# Designing a minibinder for a putative gamma-glutamylcyclotransferase

Our target was a putative gamma-glutamylcyclotransferase from Pentapetalae.

Target sequence: MEACNVFVYGTLIADDVVRILLKRVPPSSPAILHGYHRFSIKGRVYPAILPVDKKSVTGKVLMGITGRELDILDAFEDVEYERRDVEVALVESSEKLQAAVYVWGNSSDPDLHGEWDFEISCSARYSSIFHLCFKHEGMEEESHRGIPHNDSGFQGGA

Starting binder: SYERMVERLRELFQEMIQVIKDELAELRKELAANPGDEEIEALINGFEKMLEVAQEYFAKFEAAVANGESLKTLFDISYEGIVNMLKQPPKV

The predicted pose of the binder on its target:
Amino acid sequence: MEACNVFVYGTLIADDVVRILLKRVPPSSPAILHGYHRFSIKGRVYPAILPVDKKSVTGKVLMGITGRELDILDAFEDVEYERRDVEVALVESSEKLQAAVYVWGNSSDPDLHGEWDFEISCSARYSSIFHLCFKHEGMEEESHRGIPHNDSGFQGGA
Amino acid sequence: SYERMVERLRELFQEMIQVIKDELAELRKELAANPGDEEIEALINGFEKMLEVAQEYFAKFEAAVANGESLKTLFDISYEGIVNMLKQPPKV
């Protein structure tokens, strides 16, 4: 019971974001959450969902999320979202899974509108930042691999 | 070496800050061509907050370097900066 599934539908769809937060990319599969709609939020680059009859949200389910990792995700989503238990359907198999999902806490929020589009909001404008995050990760790996016993004068390499 | 890795990490920080500034410059041009566009305004606000966070953590990084802190501490500072930038904006 330590591990669970988490359905993600916004910025956490990007493996790059998940990797930065959790320091790994969990197994995932495309999934659909029925009975919800994914809104844009005025003034924000990230989305929100609320229950809306006969609507669906496409996203993916992250599998094997530990309790510690769930705490990290809760802190990232902060107070604006409430975590709820839902059932999602896997796109490729139609298999149903229980999962946690982050739902907007203010169901009457006038700032919610339209339909959020990942490609417009995240993909192109953040690509340079993601590239630098991977460079950072590579540098950190280098620092661990080469130099635990000799800090002065050592020019690590190959 | 410690000194070489510190300089590489400083350069990465500076490059990250410059990428954010470059994107803001582009967004401001887009807004000038589309006055009142709320989507562009939200993006500008988001990148402005991201820049504030990046600059705050760069200052923390430089202070840690001046205090002779370990590479682990320096990488922890930059990692925290990255995570907090991803939470921006305006909600972040």

Every structure and binding outcome you will meet here was computed rather than measured.

## 1. Phe75 to Asn

We began in the binder's third helix, replacing Phe75 with Asn. The phenylalanine had rested against the target's His136, Met139, Glu140 and Ser143.

For predicted binding, this replacement was harmful. The binder could no longer be placed reliably, so we had no new contacts to inspect. Presumably a small polar amide could not cover the surface that the ring had. We kept the starting design.

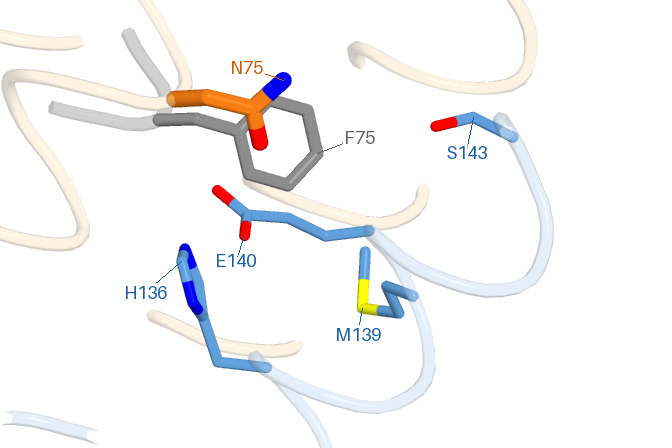
Binder Phe75 to Asn near target His136, Met139, Glu140 and Ser143, with the old side chain gray, the new one orange and target residues blue. Dashes in these pictures mark polar contacts in a single prediction; some don't hold up in repeat predictions, and the text doesn't count them.

## 2. Lys91 to Arg

Now come to the binder's tail, where Lys91, lying against target Tyr46 and Glu80, became Arg.

Afterward, the binder was predicted to hold on more tightly, and we carried Arg91 forward. It formed a salt bridge with target Glu80, hydrogen-bonded to Tyr46 and leaned on Phe76, while its backbone paired with Thr11. Arginine's flat tip suits aromatic and acidic neighbors, and these gains apparently outweighed the nearby positive charge of target Arg44 and a salt bridge lost elsewhere.

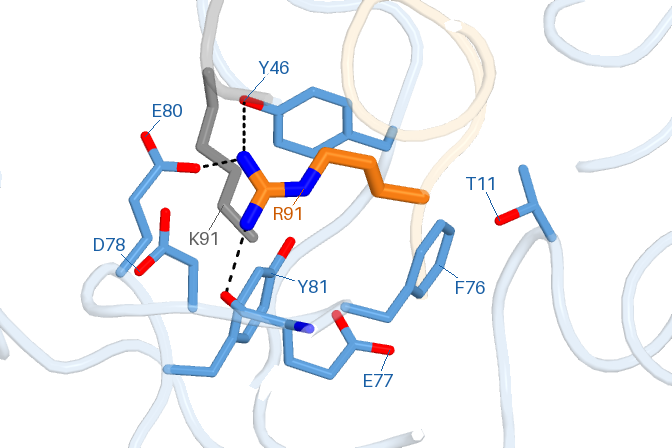
Binder Lys91 to Arg, with the old binder laid onto the new pose, among target Thr11, Tyr46, Phe76 and Glu80.

## 3. Ala25 to Glu, Glu39 to Asn, Tyr79 to Ser

This step combined replacements from across the binder's helices. Ala25 had no lasting target contact, and Glu39 only grazed target Ile120 and Ser121. Tyr79 lay against target Lys23 and hydrogen-bonded to the backbone of Ile20 and Leu21.

With all three, the modelled binder gripped better and became the best design so far. Glu25 and Asn39 made no persistent contacts, but Ser79 found a hydrogen bond to target Glu140, and the binder's Ser78 settled against His136. It is tempting to credit Ser79, but no variant isolated it.

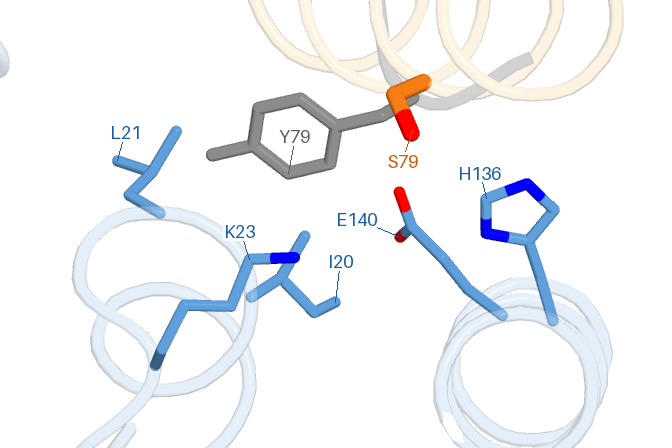
Binder Tyr79 to Ser beside target Ile20, Leu21, Lys23, His136 and Glu140.

## 4. Leu12 to Asp

In the binder's first helix, Leu12 was nestled against target Lys135 and His136. It became Asp.

With that included, the binder was expected to fall far short of the best design so far, and no dependable pose emerged. You might think an acid would suit a lysine neighbor, but burying a charge where leucine had packed probably cost too much. Leu12 stayed.

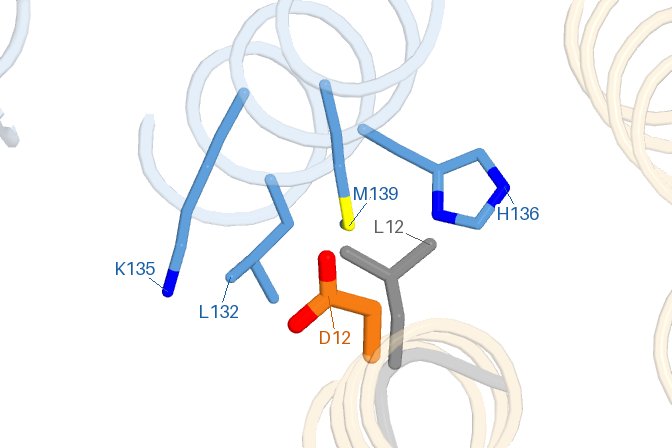
Binder Leu12 to Asp near target Leu132, Lys135, His136 and Met139.

## 5. Glu15 to Phe, Val19 to Leu, Pro90 to Glu

Here the binder's Glu15 had touched target Leu132 and formed a salt bridge with Lys135. Val19 had met target Ser128 and Leu132, while Pro90, in the tail, had no regular partner.

Together, the replacements severely compromised predicted affinity and were dropped. Phe15 and Leu19 kept the packing, but the salt bridge vanished, Glu90 sat near the similarly charged target Asp78, and contacts with target Gly43, Val45 and Ile129 disappeared. Any of these could have contributed.

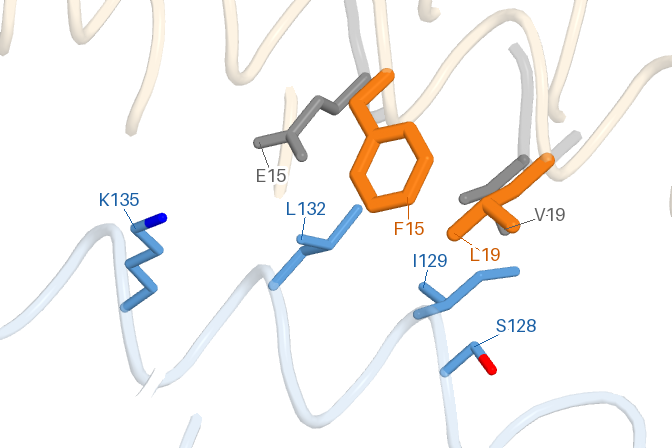
Binder Glu15 to Phe and Val19 to Leu facing target Ser128, Ile129, Leu132 and Lys135.

## 6. Phe47 to Leu

Next, Phe47 in the binder's second helix became Leu. Its ring had spanned target Arg125, Tyr126 and Ile129.

For modelled binding, this was very harmful, and Phe47 stayed. Leucine reached only Tyr126, and the binder's Met16, Leu43 and Met50 lost contacts too. The lesson seems to be that hydrophobicity was not enough here, and that the broad ring helped seat its neighbors.

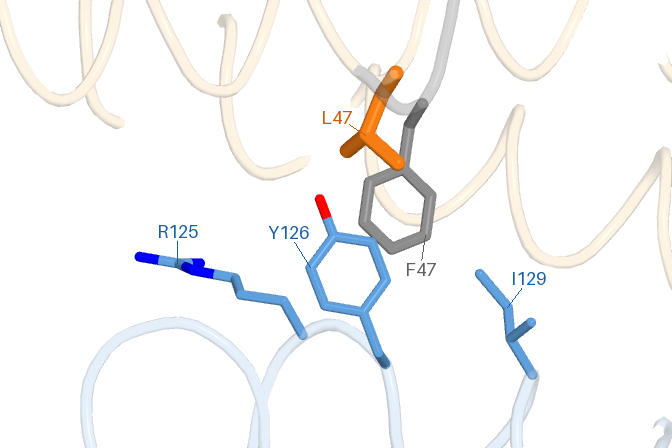
Binder Phe47 to Leu against target Arg125, Tyr126 and Ile129.

## 7. Val83 to Ile

Back in the third helix, the binder's Val83, which touched target Leu21, became Ile.

The binder was then predicted to hold on about as tightly as the best design so far. Isoleucine met the same Leu21, so its extra carbon seemed to be tolerated without adding anything useful. We retained valine.

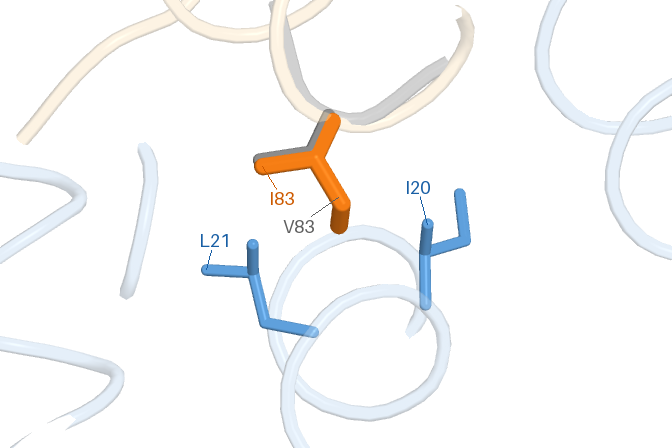
Binder Val83 to Ile beside target Ile20 and Leu21.

## 8. Arg8 to Ile

Arg8, in the binder's first helix, had lain along target Met139 while forming a salt bridge with Glu142. It became Ile.

With isoleucine, the computed grip was worse, so Arg8 stayed. The Met139 contact survived, but the salt bridge did not. This position probably benefited from both arginine's greasy stem and its charged tip.

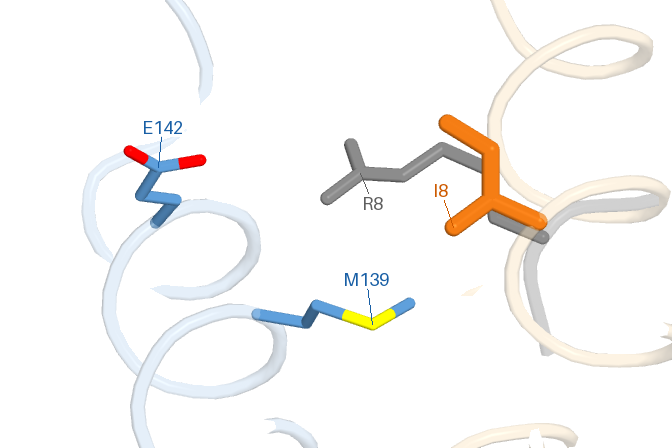
Binder Arg8 to Ile near target Met139 and Glu142.

## 9. Met50 to Gln

The binder's Met50, a helical turn beyond Phe47, had pressed against target Tyr126 and Ile129. It became Gln.

This version was expected to underperform the best design so far, and we left it behind. Glutamine only brushed those residues, and packing against target Ile129 and Leu21 was lost elsewhere. Although similar in length to methionine, its polar end probably suited this oily patch poorly.

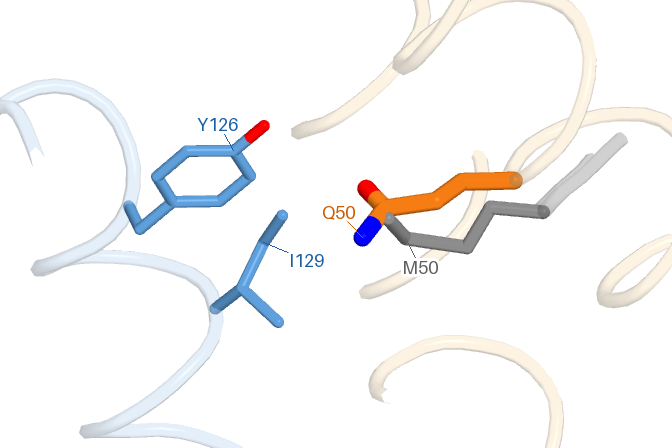
Binder Met50 to Gln facing target Tyr126 and Ile129.

## 10. Leu12 to Met, Leu27 to Ala, Ala42 to Met

In this step, the binder's Leu12 had contacted target Lys135 and His136. Leu27, farther along that helix, had touched target Arg125, and Ala42, in the second helix, had sat against target Gly43 and Arg44.

The combination sharply reduced predicted affinity and was discarded. With no trustworthy pose, we could only speculate: Met12 might have fitted differently, Ala27 might have left a gap, or Met42 might have crowded the target.

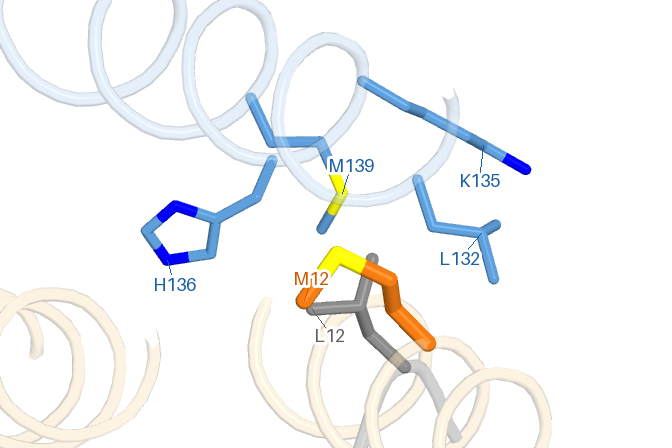
Binder Leu12 to Met near target Leu132, Lys135, His136 and Met139.

## 11. Gly46 to Ala

Gly46, within the binder's second helix, had made no sustained target contact. It became Ala.

For predicted binding, this was beneficial, and Ala46 joined the best design so far. Its methyl group reached target Val45. Alanine also favors helices more than glycine does, so a steadier helix may have helped.

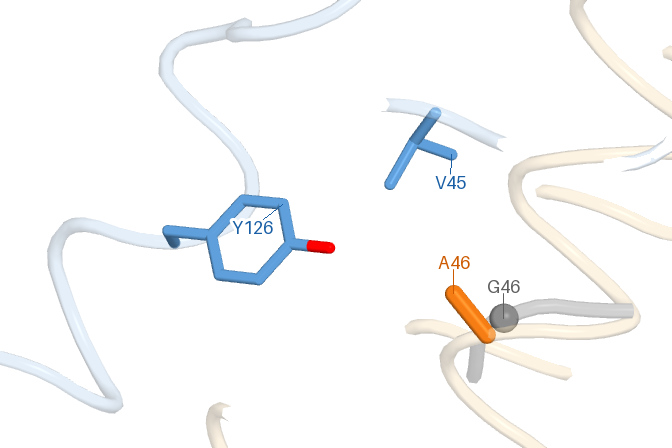
Binder Gly46 to Ala near target Val45 and Tyr126.

## 12. Leu9 to Val, Glu15 to Gly, Phe47 to Leu

Now consider the binder's Leu9, which had touched target Met139, and Glu15, which had touched Leu132. Both were replaced along with Phe47, the partner of target Arg125, Tyr126 and Ile129.

Afterward, the predicted hold was far looser, and none was kept. No convincing pose remained. Recall that Leu47 had been very costly alone, so we could not judge the others, although valine and glycine both tend to weaken helices.

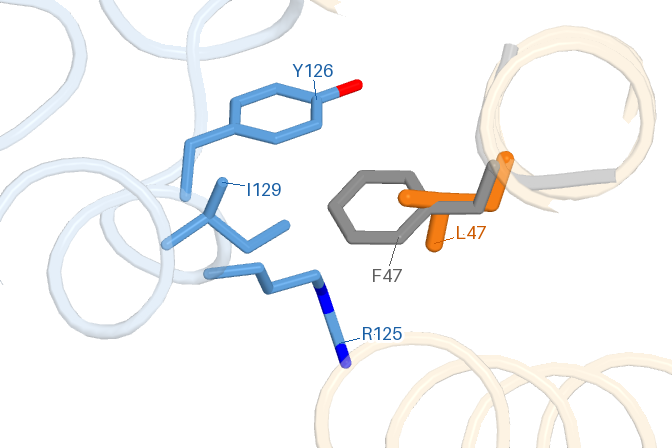
Binder Phe47 to Leu beside target Arg125, Tyr126 and Ile129.

## 13. Glu30 to Lys

Near the end of the binder's first helix, Glu30 had formed a salt bridge with target Arg125. It became Lys.

With that reversal, the modelled binder gripped worse, and we kept Glu30. Positive now faced positive, and the binder's Leu27 lost its packing on Arg125. Trading attraction for repulsion was the likely cause.

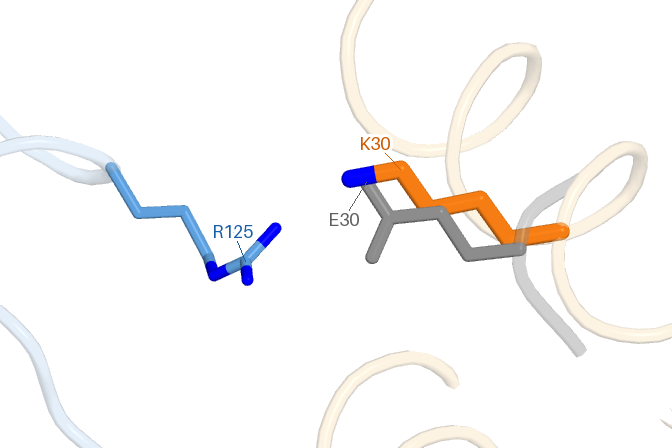
Binder Glu30 to Lys next to target Arg125.

## 14. Pro90 to Ile

Returning to the binder's tail, Pro90, which only skimmed target Arg44, became Ile.

With it, the binder was expected to outbind the best design so far by a wide margin, and we adopted it. Ile90 tucked against target Thr11, Val17, Phe76 and Phe130, and the binder's Arg91 made additional backbone pairing with Thr11. Some second-helix contacts faded, including that of Ala46. Removing proline's rigid ring may have let the tail settle into this largely nonpolar pocket.

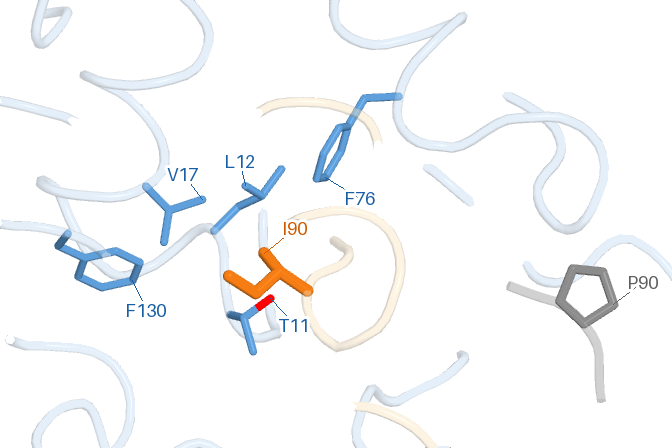
Binder Pro90 to Ile, with the old binder laid onto the new pose, among target Thr11, Val17, Phe76 and Phe130.

## 15. Ile90 to Ala

The binder's Ile90, seated against target Thr11, Val17, Phe76 and Phe130, then became Ala.

This replacement left predicted affinity about the same, and Ile90 stayed. Alanine touched only Thr11 and Val17, while the binder's Phe47 and Met50 regained target Ile129. So the earlier gain probably owed more to losing proline than to isoleucine's bulk.

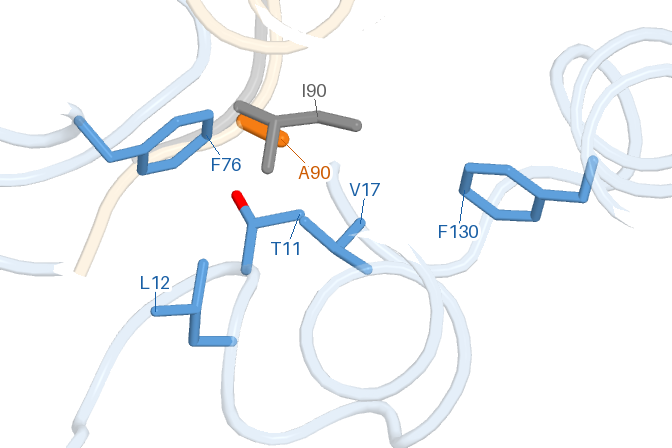
Binder Ile90 to Ala among target Thr11, Val17, Phe76 and Phe130.

## What this target wants

The overall best came from step 14, carrying Glu25, Asn39, Ala46, Ser79, Ile90 and Arg91. It was predicted to bind far better than the starting design, with a confidently modelled interface.

Final binder: SYERMVERLRELFQEMIQVIKDELEELRKELAANPGDENIEALINAFEKMLEVAQEYFAKFEAAVANGESLKTLFDISSEGIVNMLKQPIRV

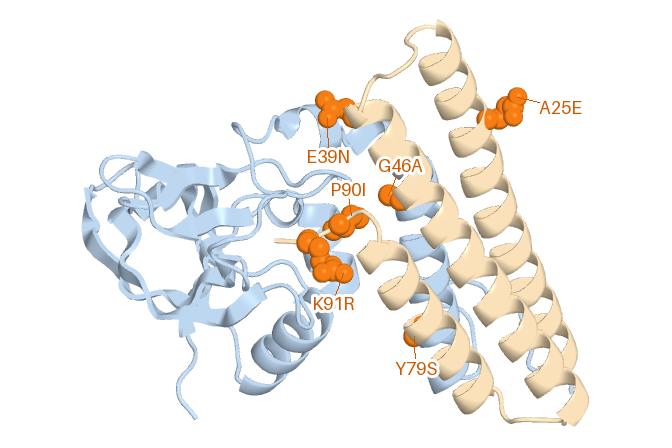
The final complex, with the target pale blue, the binder pale orange and side chains that differ from the start as orange spheres.

So what should you take away? The predictions favored nonpolar binder residues against the target's helical surface from Arg125 to Ser143: aromatic rings at 47 and 75, leucine at 12 and methionine at 50. They also favored complementary charges, with the binder's Arg8 facing target Glu142 and its Glu30 facing Arg125.

In the binder's tail, they favored arginine at 91, toward target Tyr46 and Glu80, and a nonpolar residue other than proline at 90, where alanine did about as well as isoleucine. Alanine was preferred to glycine at 46, valine and isoleucine both served at 83, and Ser79 was supported only as part of a group.

What the predictions disfavored was making those nonpolar anchors polar, shrinking the ring at 47, and removing or reversing the charges at 8 and 30.